# Mutating a minibinder against a PilZ domain-containing protein

The target is a bacterial PilZ domain-containing protein, or possibly one domain of it.

Target sequence: MMTSDRTIRWIENLAEQELLIKSGEKSSIDISTTKEEVLSVETGNFVQDLLHQFEYLVRLFNSRVDSDGLQIKLVRGSDSGSGFSLIRNRMKLTLSAPSPGRIQLGCMKIVEEGAAMPPKTTVMFTGVIESEFGTFHDVEWYFLGAKVGAEQVARHYLTEFIQASR

Starting binder: NDDDNYNYRLQVPLEESLKPKAGKLLRRSKTKPEFEGYKFKVDDEGILAIKSFDPDFTADDEDKLLSDTISFLHDFAKEMAQ

Co-folded model of the target and the binder:
């Protein structure tokens, strides 16, 4: 059985905690702060996993459509931020991580009401994926009460986005 | 009228039967710091949120505002389902 990347990260994190406690930089009483730090790192990792899944799937989709009007544009966030957006036909799907352990998606459509009015953004759908520590203290991600992975989330929301942006 | 040039407008569709409860929940939510400067209205399409902003409003500020609004909508939807 091959050792997963998650298992390796878990034991490396425990070793790092031991070193920080030994050095006096962290006390064993700071366990709640340690959980926040783990959630922050694992949230960043999950966003990267999601980005890679979306990049792959969008590239495949774009390779099968034959016009610019059918293609999806993926825009990465700023250097200081995490997250990314998909853009197609005045539709924008944004994925962000506003806090450790929370991933948010929102799909918005810009609807112009007239020349004298600014554009109006209409929310088409939203989603929130929240983390929980599993039985063995690993970070698990949940959507509507079900445990999910990055591939499942990407397939679901890419489908929703393609259908909404027609 | 150029006042609307600096307004971010967000429309959330809502069923008619939910509009009275939405009005009550929106009044509670107006005190949250992330919604400072928002005006909320329940109209015939649902909830309309209007944010006035400074002309120096950047793309990063817009992304932050969008993220905060998605968080609000998620918490709001949870409240409506109860």
């Amino acid at each position: 059985m091959m050792t997963s990347d998650r298992t390796i990260r878990w034991i490396e994190n425990l070793a790092e905690q031991e070193l920080l406690i030994k050095s006096g930089e962290k006390s064993s009483i700071d366990i709640s702060t340690t959980k926040e730090e783990v959630l922050s790192v694992e949230t960043g990792n999950f966003v990267q996993d999601l980005l890679h899944q979306f990049e792959y799937l969008v590239r495949l989709f774009n390779s099968r459509v034959d016009s610019d009007g059918l293609q999806i544009k993926l825009v990465r966030g700023s250097d200081s931020g995490s997250g990314f957006s998909l853009i197609r036909n005045r539709m924008k799907l944004t994925l962000s991580a506003p806090s450790p352990g929370r991933i948010q998606l929102g799909c918005m459509k810009i609807v112009e009401e007239g020349a004298a009015m600014p554009p109006k953004t209409t929310v088409m759908f939203t989603g929130v994926i929240e983390s929980e520590f599993g039985t063995f203290h690993d970070v698990e991600w949940y959507f509507l009460g079900a445990k999910v992975g990055a591939e499942q989330v990407a397939r679901h929301y890419l489908t929703e986005f393609i259908q909404a942006s027609r | 009228n150029d006042d609307d040039n600096y307004n971010y407008r967000l429309q959330v569709p809502l069923e008619e039967s939910l509009k009275p409860k939405a009005g009550k929940l929106l009044r509670r939510s107006k005190t949250k710091p992330e919604f400072e400067g928002y005006k909320f209205k329940v109209d015939d399409e649902g909830i309309l949120a209007i944010k006035s902003f400074d002309p120096d409003f950047t793309a990063d500020d817009e992304d932050k505002l969008l993220s905060d609004t998605i968080s609000f909508l998620h918490d709001f939807a949870k409240e409506m389902a109860q």

Nothing here was measured in a binding experiment; all structures and outcomes are computer predictions.

## Design 1: R9E and S67P

Introducing R9E and S67P into the starting binder, the first reference, was predicted to diminish binding. R9, in the binder's first strand, had rested against target K120 and made a backbone hydrogen bond with target T121. S67, in the second helix, had hydrogen-bonded to the target's S96 and Q104. The mutant had no reliable placement on the target. Proline lacks a backbone NH and tends to kink helices, making it the likelier cause, although this pair alone could not show that.

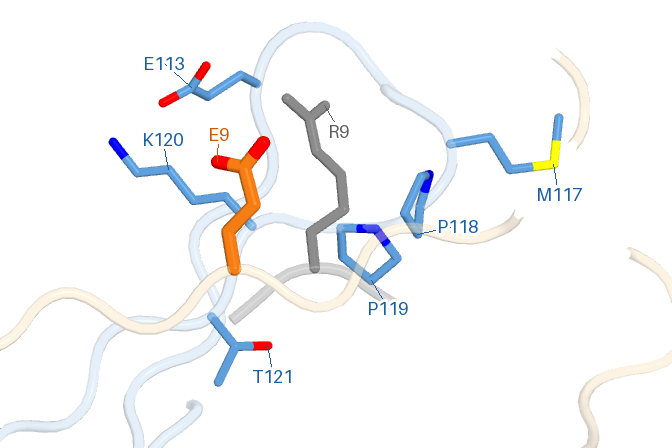
R9E near target P119, K120 and T121, with the old side chain in gray, the new one in orange and target residues in blue. In every panel, a dashed line is a polar contact in that particular model; a bond that most other predictions lack is treated as absent in the text.

## Design 2: R9E and S67T

With R9E and S67T, the design ranked far better than the start. E9 kept the contacts with target K120 and T121 and added a backbone hydrogen bond to P119. T67 gave up the bond to target S96, kept the backbone bond to Q104 and packed against P98. New packing also joined binder Y8 to target T121, binder P13 to target V123, and binder E62 to target M108.

Glutamate may suit the positive K120 better than arginine, while threonine's extra methyl group may suit the nonpolar P98 ring. Neither mutation was tested alone, so the credit could not be divided, but the comparison did implicate proline in design 1. This design became the reference.

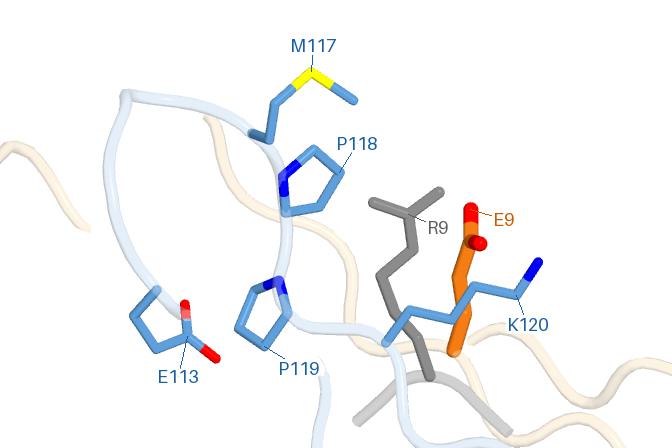
R9E beside target P118, P119 and K120.

## Design 3: N7A

The predicted effect of N7A was strongly negative. In the binder's first strand, asparagine and alanine both only grazed target P118 and P119, though farther along, binder P13 lost its packing against target V123. Asparagine may help shape this end of the strand, but its direct contacts did not explain the result.

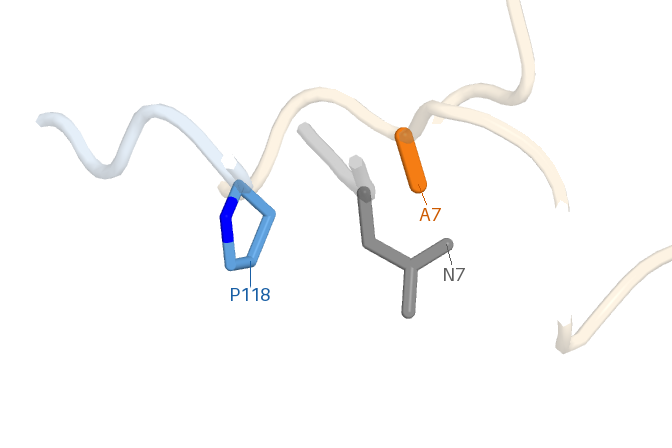
N7A next to target P118.

## Design 4: D63L and D75R

Combining D63L with D75R was predicted to be very harmful. Both aspartates lay in the binder's second helix, where D63 formed a salt bridge with target K92 and D75 formed one with target R102. Leucine cannot pair with a charge, and arginine would be expected to repel R102. Either change could have explained why the model no longer settled on a bound arrangement.

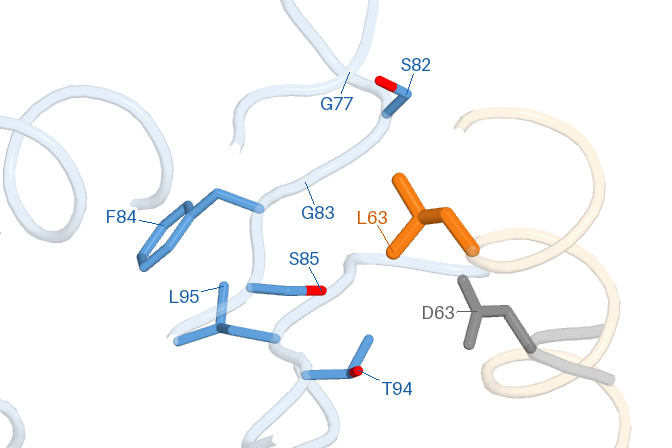
D63L with target residues including F84, S85, T94 and L95.

## Design 5: K78I

The K78I design was predicted to bind much worse. K78, late in the binder's second helix, had formed a salt bridge with target E130 while lying near the like-charged R102. Isoleucine made no lasting contact with the target. The attraction to E130 apparently outweighed any repulsion from R102.

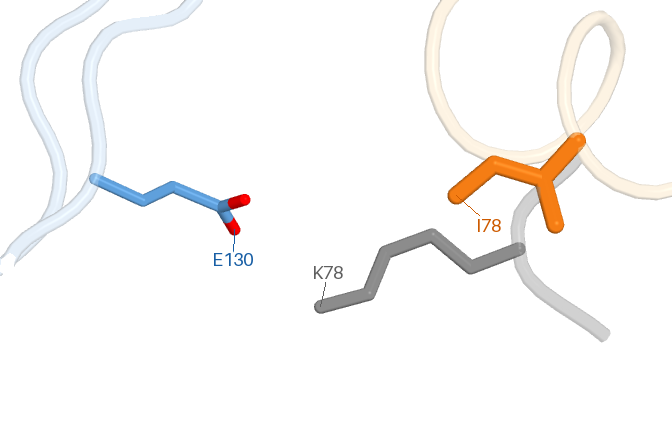
K78I near target E130.

## Design 6: Q11E and V42I

Together, Q11E and V42I ranked far worse than the reference. Binder Q11 had packed against target K120 and paired through its backbone with T121 and V123. E11 preserved all this and added a salt bridge to K120. Position 42, in the binder's second strand, stayed off the interface with either residue.

Elsewhere, binder P13 shifted from target V123 to T122, and binder E62 lost a hydrogen bond to target T121. The contacts did not reveal which mutation was responsible, but a new salt bridge was evidently no guarantee of improvement.

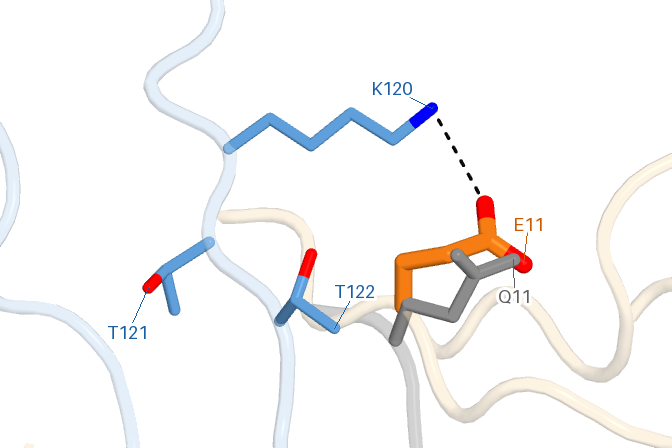
Q11E alongside target K120, T121 and T122.

## Design 7: Q11M and L66M

Placing methionines with Q11M and L66M was predicted to diminish binding sharply. Q11 had been part of the strand pairing, and L66, in the binder's second helix, had nestled against target G106, M108 and V123. No dependable complex emerged. Losing glutamine's polar amide may have mattered, as may exchanging a compact, branched leucine for a more flexible chain, but the effects could not be separated.

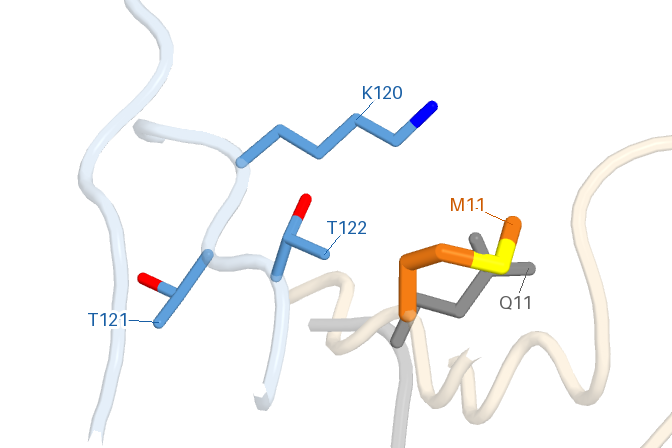
Q11M alongside target K120, T121 and T122.

## Design 8: N7M

N7M had a large negative predicted effect. Despite its length, methionine only brushed target P118 and P119, as asparagine had, and binder E62 lost its hydrogen bond to target T121. Small and large nonpolar replacements had now both fared poorly, suggesting that asparagine's polarity or backbone preferences mattered more than its size.

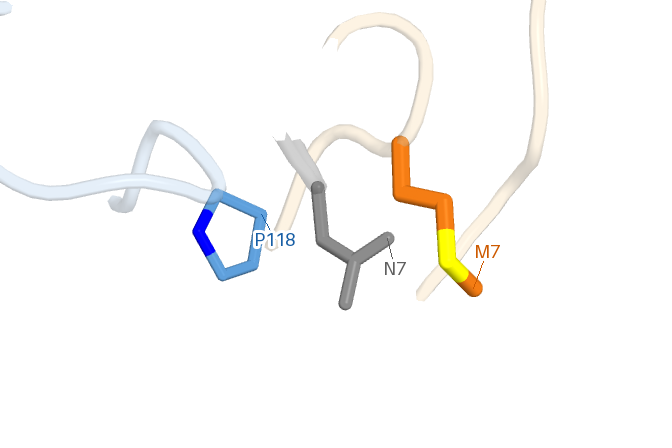
N7M next to target P118.

## Design 9: D63E

The design carrying D63E ranked far worse. Binder D63 had been salt-bridged to target K92, and although glutamate kept the negative charge, the mutant could not be positioned with confidence. One extra methylene may have spoiled the fit. With design 4, this suggested that the position needs a side chain that is both acidic and short.

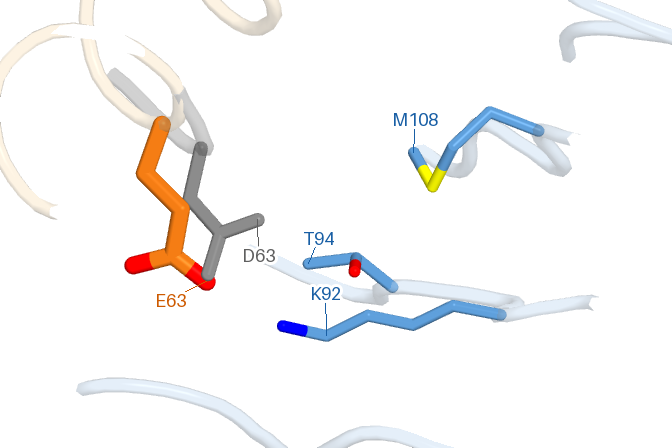
D63E with target K92, T94 and M108.

## Design 10: E62D

E62D was predicted to boost binding. In the binder's second helix, E62 had packed against target M108 and T121 and hydrogen-bonded to T121. The shorter aspartate gave up these interactions and only skimmed target K92 and M108.

Lost contacts do not readily explain a gain. One possibility is that drawing the carboxylate back from the nonpolar M108 reduced the cost of burying a charge. This design became the reference, carrying R9E, E62D and S67T.

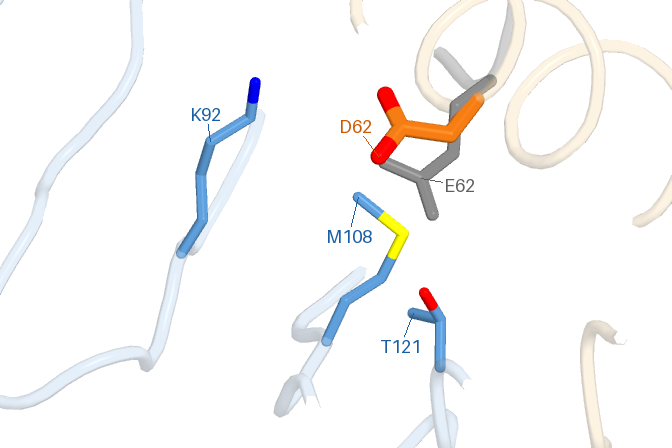
E62D with target K92, M108 and T121.

## Design 11: E9V and Q11E

The pair E9V and Q11E was predicted to bind far worse than the new reference. Like glutamate, binder V9 packed against target K120 and made backbone bonds to P119 and T121. Binder E11 retained its strand pairing and again added a salt bridge to K120. In effect, the negative charge had moved along the strand, and the preserved contacts gave no clear reason for the decline.

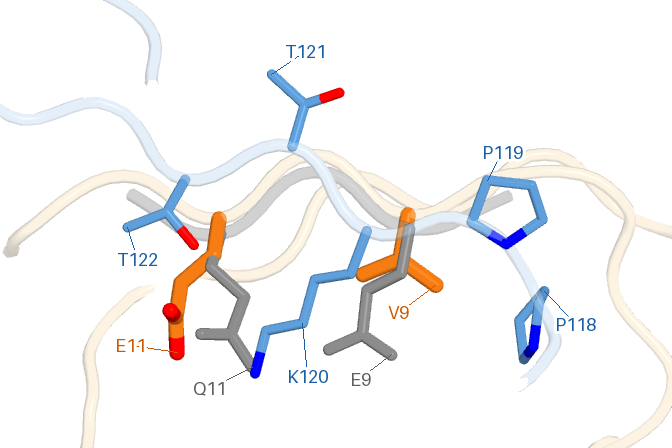
E9V and Q11E along target P118 to T122.

## Design 12: T69V

T69V was predicted to be highly harmful. Neither threonine nor valine at this position in the binder's second helix touched the target consistently, so the interface offered no explanation. The two are similar in shape, which hints that the threonine hydroxyl mattered within the binder itself.

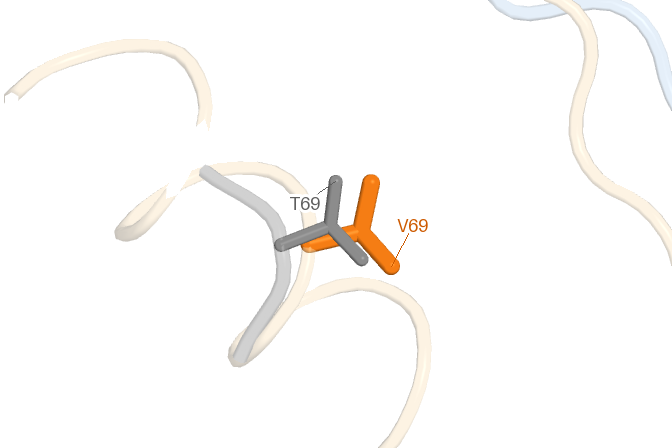
T69V, with no target residue close enough to be drawn.

## Design 13: Y6V and E9Q

For Y6V with E9Q, the predicted effect was heavily negative. Y6, in the loop before the binder's first strand, had lain against target P118, whereas valine met P119 instead. Binder Q9 kept the contacts of E9 but lacked its charge. Aromatic rings stack well on proline, and an acid should favor the neighborhood of target K120, so either loss could have contributed.

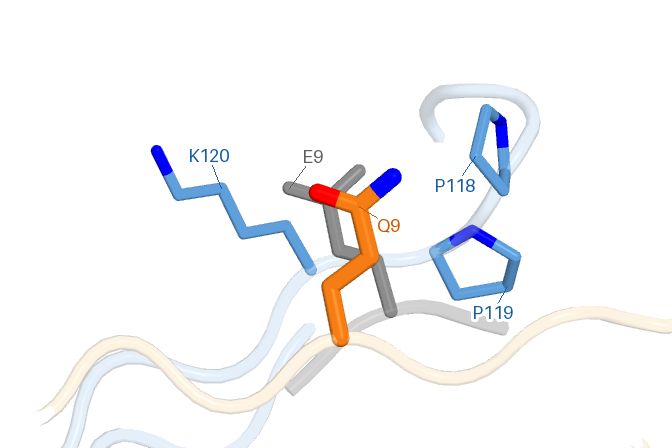
E9Q beside target P118, P119 and K120.

## Design 14: Q11E

On its own, Q11E ranked far worse. The reference's Q11 had lain against target K120 and paired with T121 and V123, but the mutant yielded no trustworthy binding position. Q11E was therefore sufficient for a large decline and may have contributed in designs 6 and 11. Since the methionine design also fared poorly, the site may prefer a neutral, polar side chain.

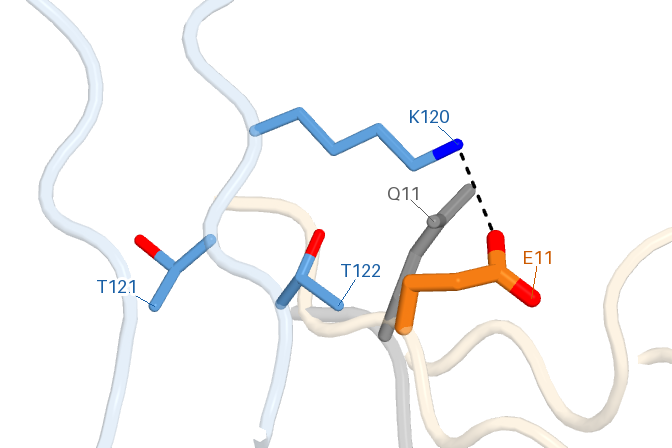
Q11E alongside target K120, T121 and T122.

## Design 15: A49S

A49S was predicted to be harmless, ranking about level with the reference. Position 49, in the binder's third strand, had no sustained target contact before or after, and seemed to tolerate a small hydroxyl. Binder Q11 picked up packing against target T122 without evident benefit, and the mutation was not kept.

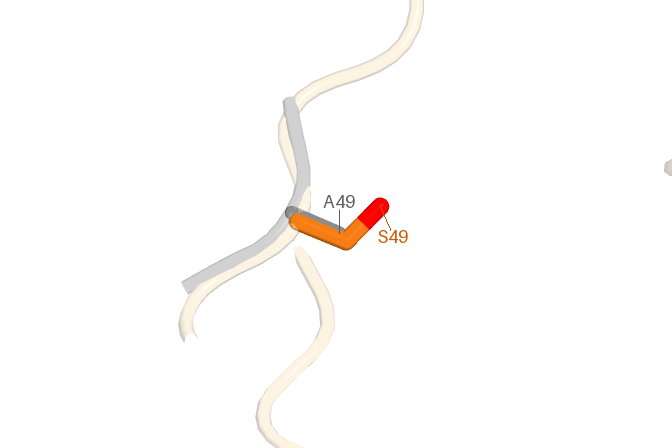
A49S, with no target residue close enough to be drawn.

## Design 16: A22P

With A22P, the binder was predicted to bind much worse. A22 lay in its first helix, with no persistent target contact, yet the proline variant had no convincing bound position. Proline probably disrupted the helix and, through it, the fold supporting the interface.

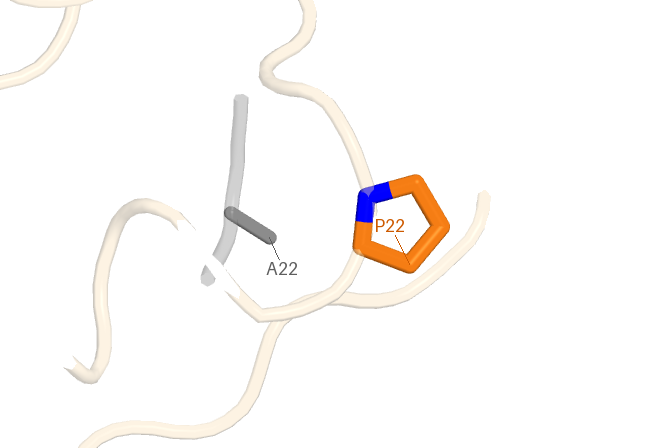
A22P laid onto the earlier design's pose, with no target residue close enough to be drawn.

## Design 17: N7A

Made in the reference containing E62D, N7A was predicted to diminish binding greatly. As in design 3, both binder side chains made only glancing contact with target P118 and P119. The repeat strengthened the case for asparagine, although the contacts still did not show why it mattered.

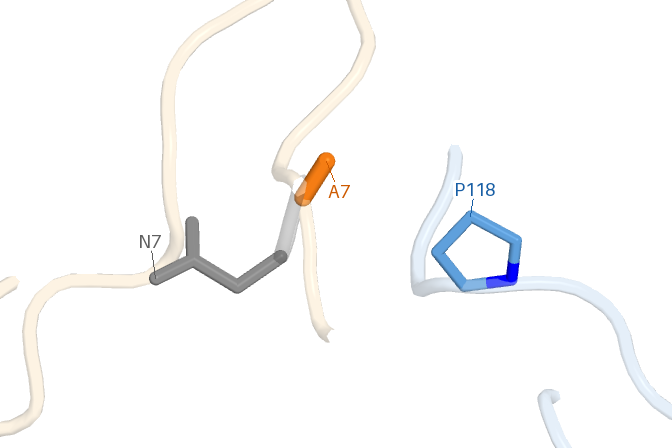
N7A next to target P118.

## The final design: R9E, E62D and S67T

Design 10 was the best overall. It ranked far better than the start, and its interface was predicted with confidence.

Final binder: NDDDNYNYELQVPLEESLKPKAGKLLRRSKTKPEFEGYKFKVDDEGILAIKSFDPDFTADDDDKLLTDTISFLHDFAKEMAQ

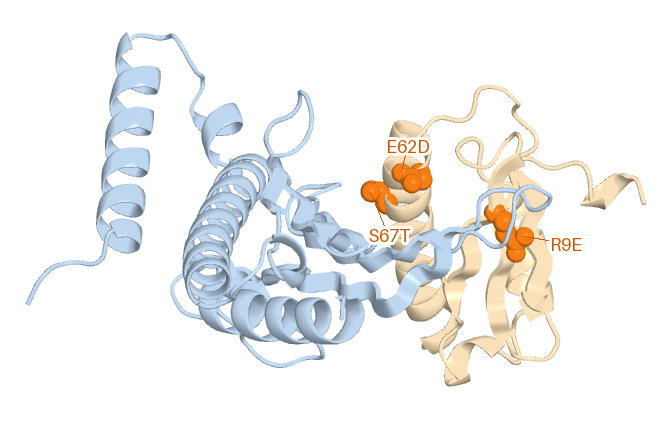
The whole final complex, with the target in pale blue, the binder in pale orange and the side chains that differ from the start as orange spheres.

## What this target wants from a binder

The predictions favor a binder strand that pairs through its backbone with target P119, T121 and V123. The preferred strand had glutamate at position 9 and neutral glutamine at 11, both against target K120. Binder Y6 and Y8 covered target P118 and P119 with aromatic rings, while the nonpolar L10 and V12 met target V123. Asparagine was favored at position 7 despite its slight contact.

The predictions also favor a helix with matching charges: binder D63 for target K92, D75 for R102, and K78 for E130. Between these, binder L66 packed against target G106 and M108, T67 against P98, and I70 against Q104 and T126. Binder S71 and H74 supplied hydrogen bonds to target R102 and E130, respectively. Short aspartates were preferred to glutamates at both 62 and 63. Support is firmest for positions 7, 11, 62, 63 and 78, which were mutated singly; the other preferences rest on paired mutations or modelled contacts.

The predictions argue against prolines within the helices, nonpolar replacements for binder N7, T69 or K78, and glutamate at position 11, even where it can reach target K120.